Nanobody substitutions against a YlxR family protein

Target, a YlxR family protein from unclassified Eggerthella: MEKRTKQRTCIECRKACQKGELIRIVRTPDGQVEYDPSGKANGRGAYLCSLACLEKALQTHKLDKALRMKVNEEDNERIAQEVMSAVLD

Starting nanobody binder, numbered sequentially rather than by an antibody scheme: QVQLAESGGGLVQPGGSLRLSCSASGGLYTVSTLGWYRQAPGKQRELVASISSRNPSNTNYADSVKGRFTISRDNVEKRVYLEMNNLKPEDTAVYYCNAKGFVSEYWGQGTQVTVSS

Folding the sequences together gives this model.
Amino acid sequence: MEKRTKQRTCIECRKACQKGELIRIVRTPDGQVEYDPSGKANGRGAYLCSLACLEKALQTHKLDKALRMKVNEEDNERIAQEVMSAVLD
Amino acid sequence: QVQLAESGGGLVQPGGSLRLSCSASGGLYTVSTLGWYRQAPGKQRELVASISSRNPSNTNYADSVKGRFTISRDNVEKRVYLEMNNLKPEDTAVYYCNAKGFVSEYWGQGTQVTVSS
């Protein structure tokens, strides 16, 4: 039987998913907001179960509460660009 | 929310030119592709031109408009343009601005272009 990884809840749809299947946005110790594809970056994490949930969360500013900070437009733009880059056009 | 608004449509003589503008607001940063579609009466909506939000050199055009229409964008002002030259009666249609996000698609309300003598 496979070992089960820890679960996290998507901040948009509230679905619990395996941590490895989630998109992680992190507030690092120095206060930066980043896309964390590795899941290993230090800091407070917010998890999204899909690109659809991430898209909606960015547009409705749900990261602010999840990361306990003001996530401004520059941060949102950087996160979106990082995720788009990772998916590769 | 991404909101799109078109302007610049109107009545023009064959051989004339028009420049359409689309202003975008909201979470445009999640948008991967911007474009223009058109729909003539009794026909299906068709792609006219598209441009990548990440790479403005990455453009596509319908065969029927190549060499006559140019899509461009202004990242600072968050605008997309369609420069239409050598217009023909068959270009008559409602033109729509379109934005594609990660998974969502957004449309403007459309602007009428009429090419007639």
């Amino acid at each position: 039987m496979e070992k089960r990884t820890k679960q996290r809840t998507c901040i948009e749809c509230r679905k619990a998913c395996q941590k490895g299947e989630l998109i992680r946005i992190v507030r690092t110790p120095d206060g930066q907001v980043e896309y964390d594809p590795s899941g290993k970056a230090n800091g407070r994490g917010a998890y999204l179960c899909s690109l659809a949930c991430l898209e909606k969360a960015l547009q409705t500013h749900k990261l602010d509460k999840a990361l306990r900070m003001k996530v401004n437009e520059e941060d949102n733009e950087r996160i979106a660009q990082e995720v788009m880059s990772a998916v590769l056009d | 929310q991404v909101q799109l608004a078109e302007s610049g449509g109107g009545l023009v003589q064959p051989g004339g030119s028009l420049r359409l503008s689309c202003s975008a607001s909201g979470g445009l940063y999640t948008v991967s592709t911007l474009g223009w579609y058109r729909q003539a009466p009794g026909k299906q909506r068709e792609l006219v031109a598209s441009i990548s939000s990440r790479n403005p050199s990455n453009t596509n055009y319908a065969d029927s408009v190549k060499g006559r229409f140019t899509i461009s964008r202004d990242n600072v002002e968050k605008r997309v343009y369609l420069e239409m030259n050598n217009l023909k009666p068959e270009d008559t249609a409602v033109y729509y601005c379109n934005a594609k996000g990660f998974v969502s698609e957004y449309w403007g309300q459309g602007t009428q272009v009429t090419v007639s003598s």

All structures and binding effects here are computed predictions, not measurements.

1. The starting design is the first baseline, and its G101, in CDR3, only grazes target E55. Does G101K loosen the binder's hold? Prediction: Yes, the hold is reduced. No reliable bound arrangement emerges, so contacts cannot explain the loss, although there may be little room for a side chain here.

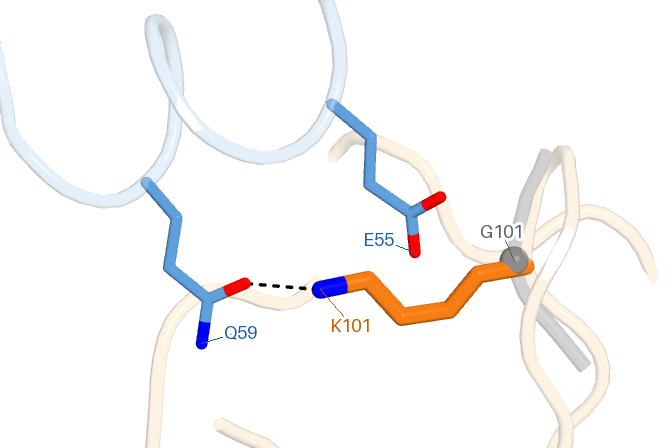
G101K near target E55 and Q59, with the old side chain gray, the new one orange and target residues blue. Throughout, dashed lines are the polar contacts of just the one model drawn; the discussion ignores those that don't recur across predictions.

2. Binder T30 rests against target E55 and L58 and hydrogen-bonds to Q59. Binder G101 grazes target E55, while binder S104 hydrogen-bonds to it. Is T30N+G101H+S104K beneficial, detrimental or neutral? Prediction: Strongly detrimental. The variant cannot be placed on the target with confidence, and no single substitution can be blamed.

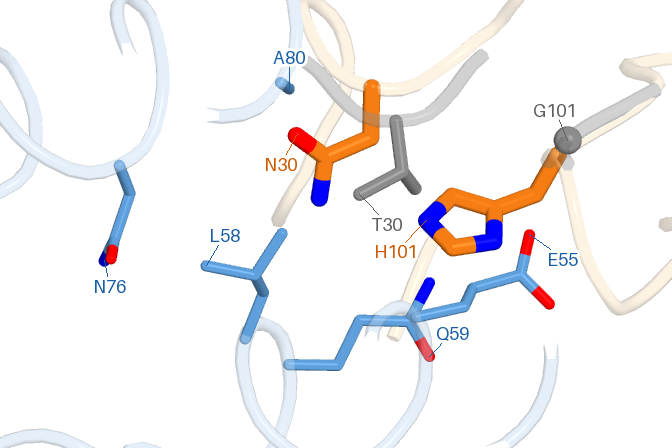
T30N and G101H, overlaid on the earlier pose, with target E55, L58, Q59, N76 and A80.

3. Binder S104 makes backbone and side-chain hydrogen bonds to target E55. Can the S104Y variant out-bind the baseline? Prediction: Yes, it can, and it becomes the baseline. The tyrosine keeps the backbone bond, lies against target A52, E55 and K56, and hydrogen-bonds to K56. Binder Y106 also gains a hydrogen bond to target E55. The ring probably helps by covering helix surface that serine cannot reach.

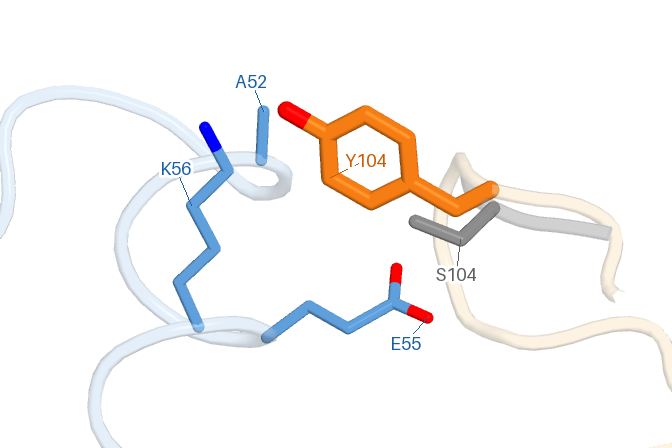
S104Y with target A52, E55 and K56.

4. In CDR1, binder Y29 contacts target L58, E73, N76 and E77 and hydrogen-bonds to the L58 backbone, while binder S32 brushes target M84. In CDR3, binder Y106 hydrogen-bonds to target E55 and Q59. Is Y29F+S32K+Y106G favourable or unfavourable for binding? Prediction: Favourable, and all three are carried forward. Binder F29 keeps the same neighbours, loses the bond to target L58 and gains a backbone hydrogen bond to Q81. Binder K32 and G106 make no lasting contact. Nearby, binder L28 meets target E55, and binder T30 trades target L58 and Q59 for A80 and a hydrogen bond to E55. CDR1 may be better seated, but the credit cannot be divided.

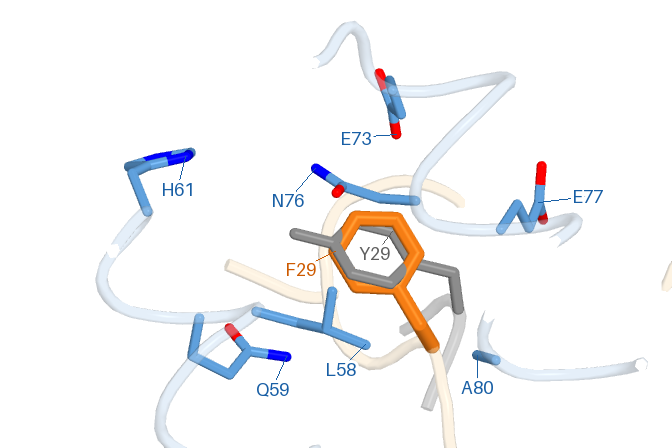
Y29F with target L58, E73, N76, E77 and their neighbours.

5. Binder F29 sits against target L58, E73, N76 and E77, binder G101 grazes target E55, and binder Y104 covers target E55, K56 and Q59. Does F29Y+G101A+Y104S help, hurt or make no difference? Prediction: It hurts greatly. The new tyrosine adds a hydrogen bond to target E73, the alanine hardly reaches E55, and the serine hydrogen-bonds to E55 without replacing the ring's packing. That lost packing plausibly contributes, though the substitutions are not separated here.

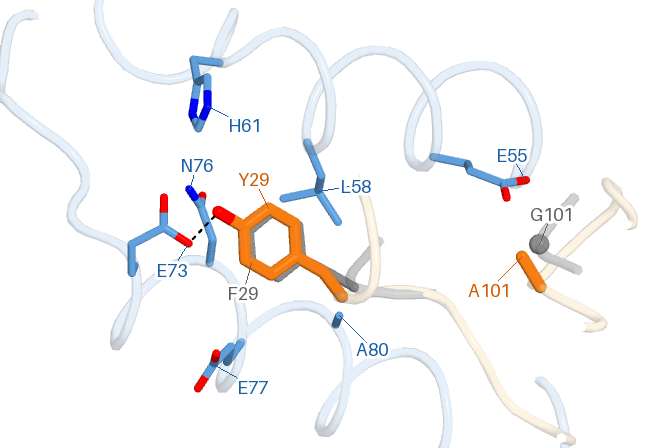
F29Y and G101A with target residues including E55, L58, E73 and E77.

6. Binder F102, in CDR3, nestles against target L51, A52, E55 and M84, with a backbone hydrogen bond to E55. Is binding weaker or stronger with F102L? Prediction: Much weaker. No dependable complex is found. Leucine is also hydrophobic, so this patch seems to need the size or flat shape of the ring.

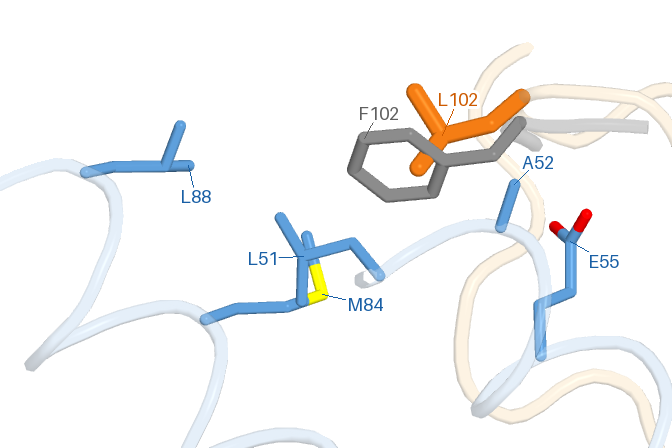
F102L with target L51, A52, E55, M84 and L88.

7. Binder Y104 lies across target E55, K56 and Q59. Does Y104W reduce the binder's grip? Prediction: Yes, sharply. Tryptophan retains only the backbone hydrogen bond to target E55, and binder L28 and T30 lose their packing against target E55 and A80, respectively. The larger ring probably fits poorly, suggesting that being aromatic is not enough.

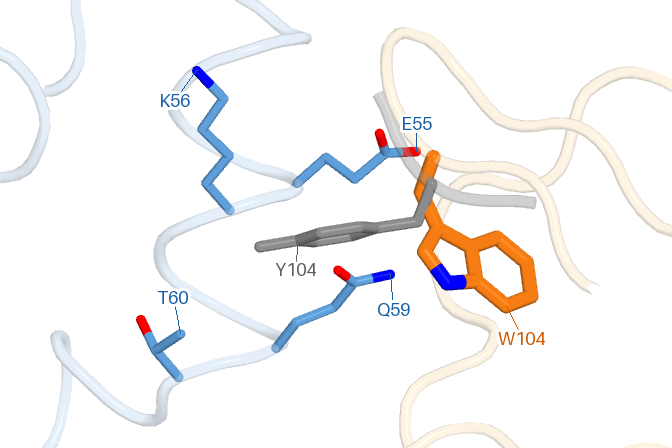
Y104W with target E55, K56, Q59 and T60.

8. Binder L28 touches target E55, binder V103 touches target A52 and K56, and binder Y104 spans target E55, K56 and Q59. Which label suits L28R+V103E+Y104N: beneficial, detrimental or neutral? Prediction: Highly detrimental. The binder has no convincing placement. Making three packing residues charged or polar may remove too much nonpolar contact, but their individual effects are unknown.

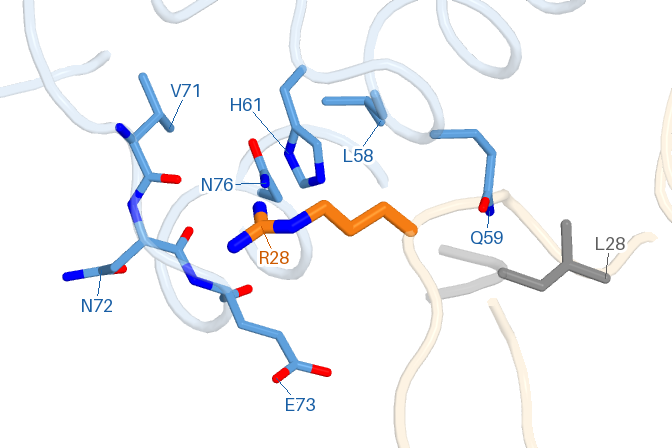
L28R, overlaid on the earlier pose, with target residues including L58, Q59, E73 and N76.

9. Binder V103 leans on target A52 and K56 and makes a backbone hydrogen bond to E55. Can V103R bind more tightly than the baseline? Prediction: No, it falls far short. The bound geometry is uncertain. A long, positive side chain may be both crowded at this spot and repelled by target K56.

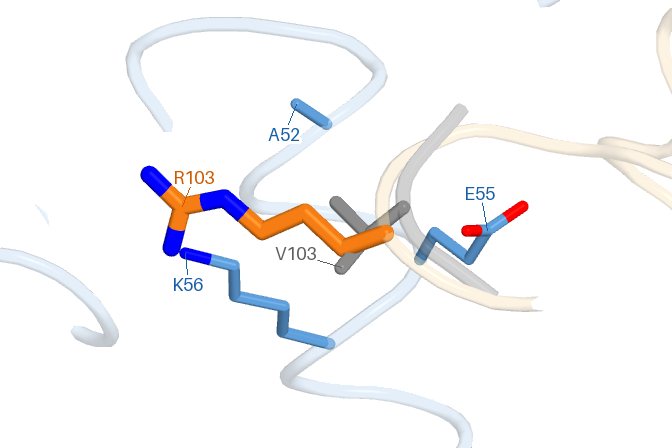
V103R, overlaid on the earlier pose, with target A52, E55 and K56.

10. Binder Y104 rests along the target helix at E55, K56 and Q59. Does Y104T favour or disfavour binding? Prediction: It is unfavourable. Threonine hydrogen-bonds to target E55 and Q59 but packs only against Q59, and binder L28 and T30 each lose some packing. Added polar bonds apparently do not make up for the surface that tyrosine covers.

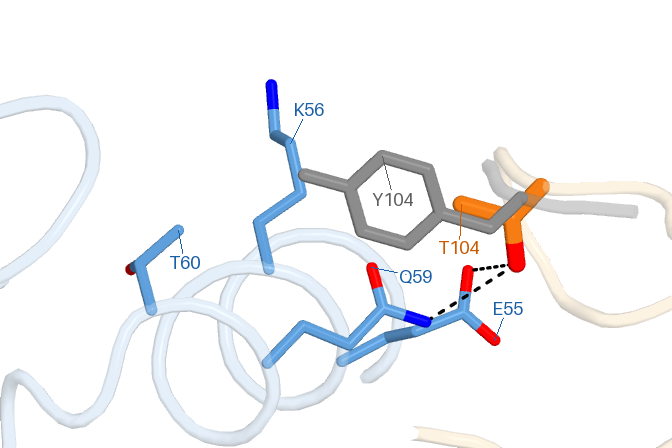
Y104T with target E55, K56, Q59 and T60.

11. Binder Y104 contacts acidic E55 and basic K56 on the target, as well as Q59. How does Y104R rate: helpful, harmful or neutral? Prediction: Very harmful. No trustworthy bound structure results. Arginine could in principle pair with target E55, but it may be too flexible to replace the ring, and it brings positive charge near K56.

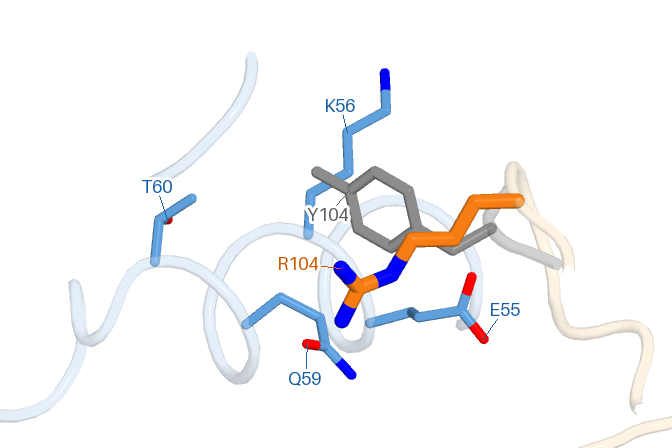
Y104R, overlaid on the earlier pose, with target E55, K56, Q59 and T60.

12. Binder K32, in CDR1, has no consistent contact with the target. Does K32N make binding weaker or stronger? Prediction: Stronger, and this variant becomes the baseline. Asparagine only skims target E55, but the loop's contacts shift: binder L28 gains target L58, N76 and E77, while binder F29 leaves target L58, E73 and N76. The benefit is probably indirect, arising from how CDR1 settles.

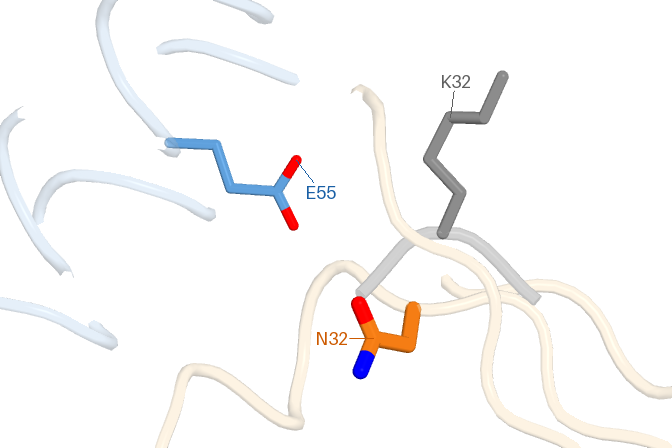
K32N with target E55, the old binder overlaid on the new pose.

13. Binder T30 now makes backbone and side-chain hydrogen bonds to target E77. Does T30A weaken the hold? Prediction: No, the hold is about the same, and the baseline keeps threonine. Alanine preserves the backbone bond and fits against target A80 and Q81. Either the hydroxyl matters little or the new packing offsets its loss.

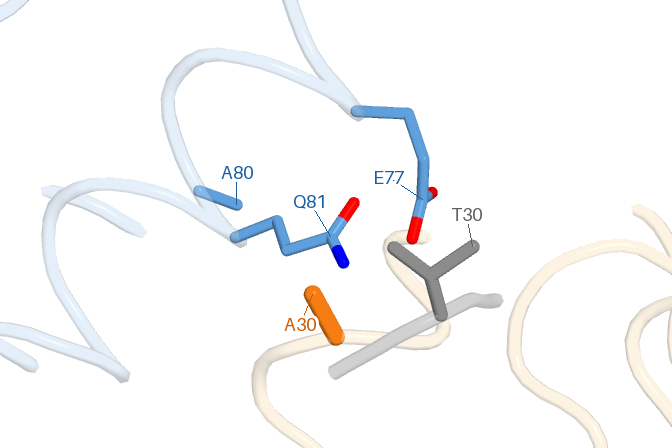
T30A with target E77, A80 and Q81.

14. Binder G27, in CDR1, makes only glancing contact with target Q59 and E77. Is G27Y best called beneficial, detrimental or neutral? Prediction: Severely detrimental. Tyrosine gains packing against target Q59, H61 and E73, so the contacts do not explain the result. The loop may depend on glycine's backbone freedom.

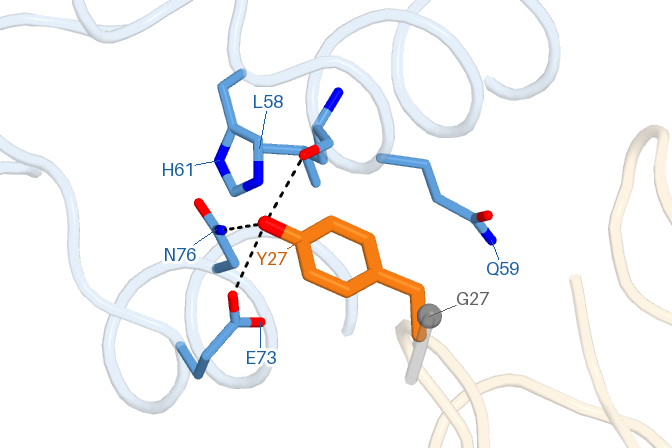
G27Y with target L58, Q59, H61, E73 and N76.

15. Binder F29 now makes a backbone hydrogen bond to target E77, while binder V103 and Y104 together cover target A52, E55, K56 and Q59. Can F29I+V103L+Y104Q out-bind the baseline? Prediction: No, it falls well short. No clear binding arrangement appears. Losing the tyrosine is a plausible cause, given its other replacements, but either accompanying substitution could contribute.

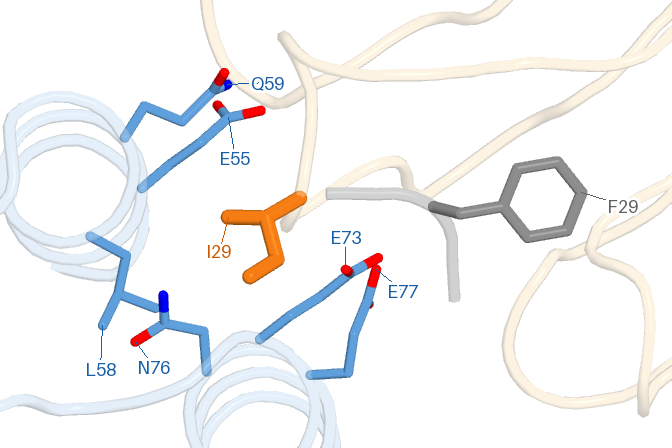
F29I, overlaid on the earlier pose, with target residues including L58, N76 and E77.

16. Binder Y104 still lies over target E55, K56 and Q59. Is Y104S alone favourable or unfavourable? Prediction: Unfavourable. Serine makes backbone and side-chain hydrogen bonds to target E55, but the ring's packing disappears, as does the salt bridge from binder R54 to target D89. This supports the inference that tyrosine's coverage outweighs a small polar residue's bonds.

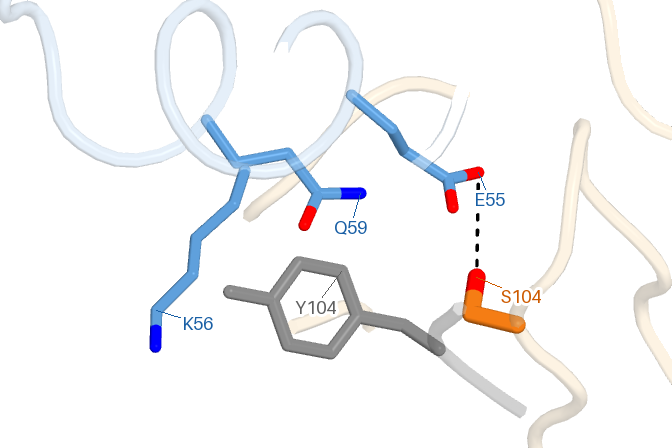
Y104S with target E55, K56 and Q59.

17. Binder F102 presses against target L51, E55 and M84. Does F102V help, hurt or leave binding unchanged? Prediction: It hurts. Valine keeps the backbone hydrogen bond to target E55 and touches L51 and A52, but no longer reaches M84. It seems too short to bridge the two target helices.

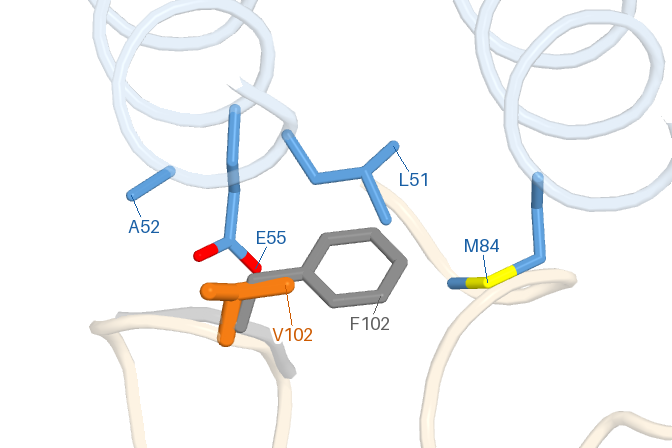
F102V with target L51, A52, E55 and M84.

18. Binder F102 links the nonpolar target residues L51 and M84, beside E55. Weaker or stronger: binding with F102S? Prediction: Far weaker. The binder finds no well-defined position. Small, polar serine presumably leaves this hydrophobic patch uncovered.

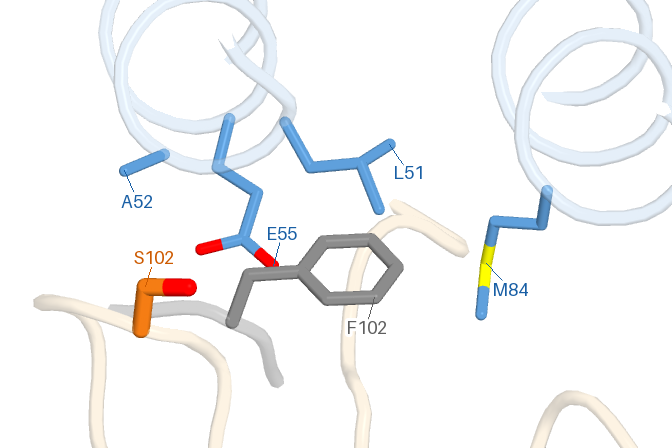
F102S with target L51, A52, E55 and M84.

19. Binder S57, in CDR2, makes no persistent target contact. Does S57N reduce the hold? Prediction: No, it is essentially unaffected, and the baseline stays. Asparagine also remains off the target, which probably explains the tolerance, although binder R54 picks up contact with target L88.

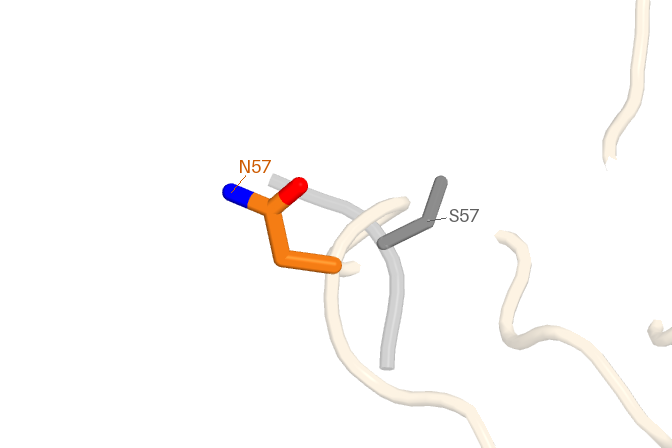
S57N, the old binder overlaid on the new pose, with no target residue close enough to draw.

The best design is variant 12, which carries Y29F+S32N+S104Y+Y106G and is predicted to bind far better than the start, with a confidently modelled interface.

Final sequence: QVQLAESGGGLVQPGGSLRLSCSASGGLFTVNTLGWYRQAPGKQRELVASISSRNPSNTNYADSVKGRFTISRDNVEKRVYLEMNNLKPEDTAVYYCNAKGFVYEGWGQGTQVTVSS

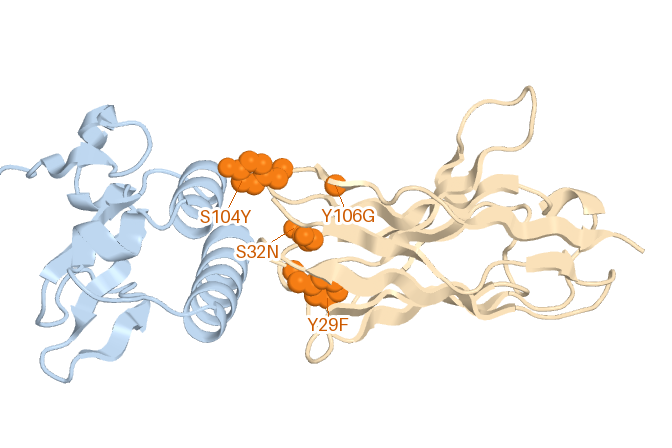
The final complex, with the target pale blue, the binder pale orange and side chains that differ from the start as orange spheres.

The predictions favour a binder whose CDR3 lays F102, V103 and Y104 along the target helix around E55, with backbone hydrogen bonds to that glutamate. Position 102 does best with phenylalanine reaching target L51 and M84, position 103 with compact valine beside target A52 and K56, and position 104 with tyrosine across target E55, K56 and Q59.

In CDR1, the favoured arrangement has nonpolar binder L28 and V31 covering the target surface around L58, A80 and M84, while binder F29 and T30 make backbone hydrogen bonds to target E77. Asparagine is preferred to lysine at binder position 32. Binder R54 and K78 form modelled salt bridges with target D89 and E77, respectively, though no substitution tests them.

The predictions argue against shrinking binder F102, putting arginine at 103 or 104, exchanging Y104 for tryptophan or a small polar residue, and placing tyrosine at G27 or lysine at G101. Extra hydrogen bonds or contacts do not by themselves signal better predicted binding.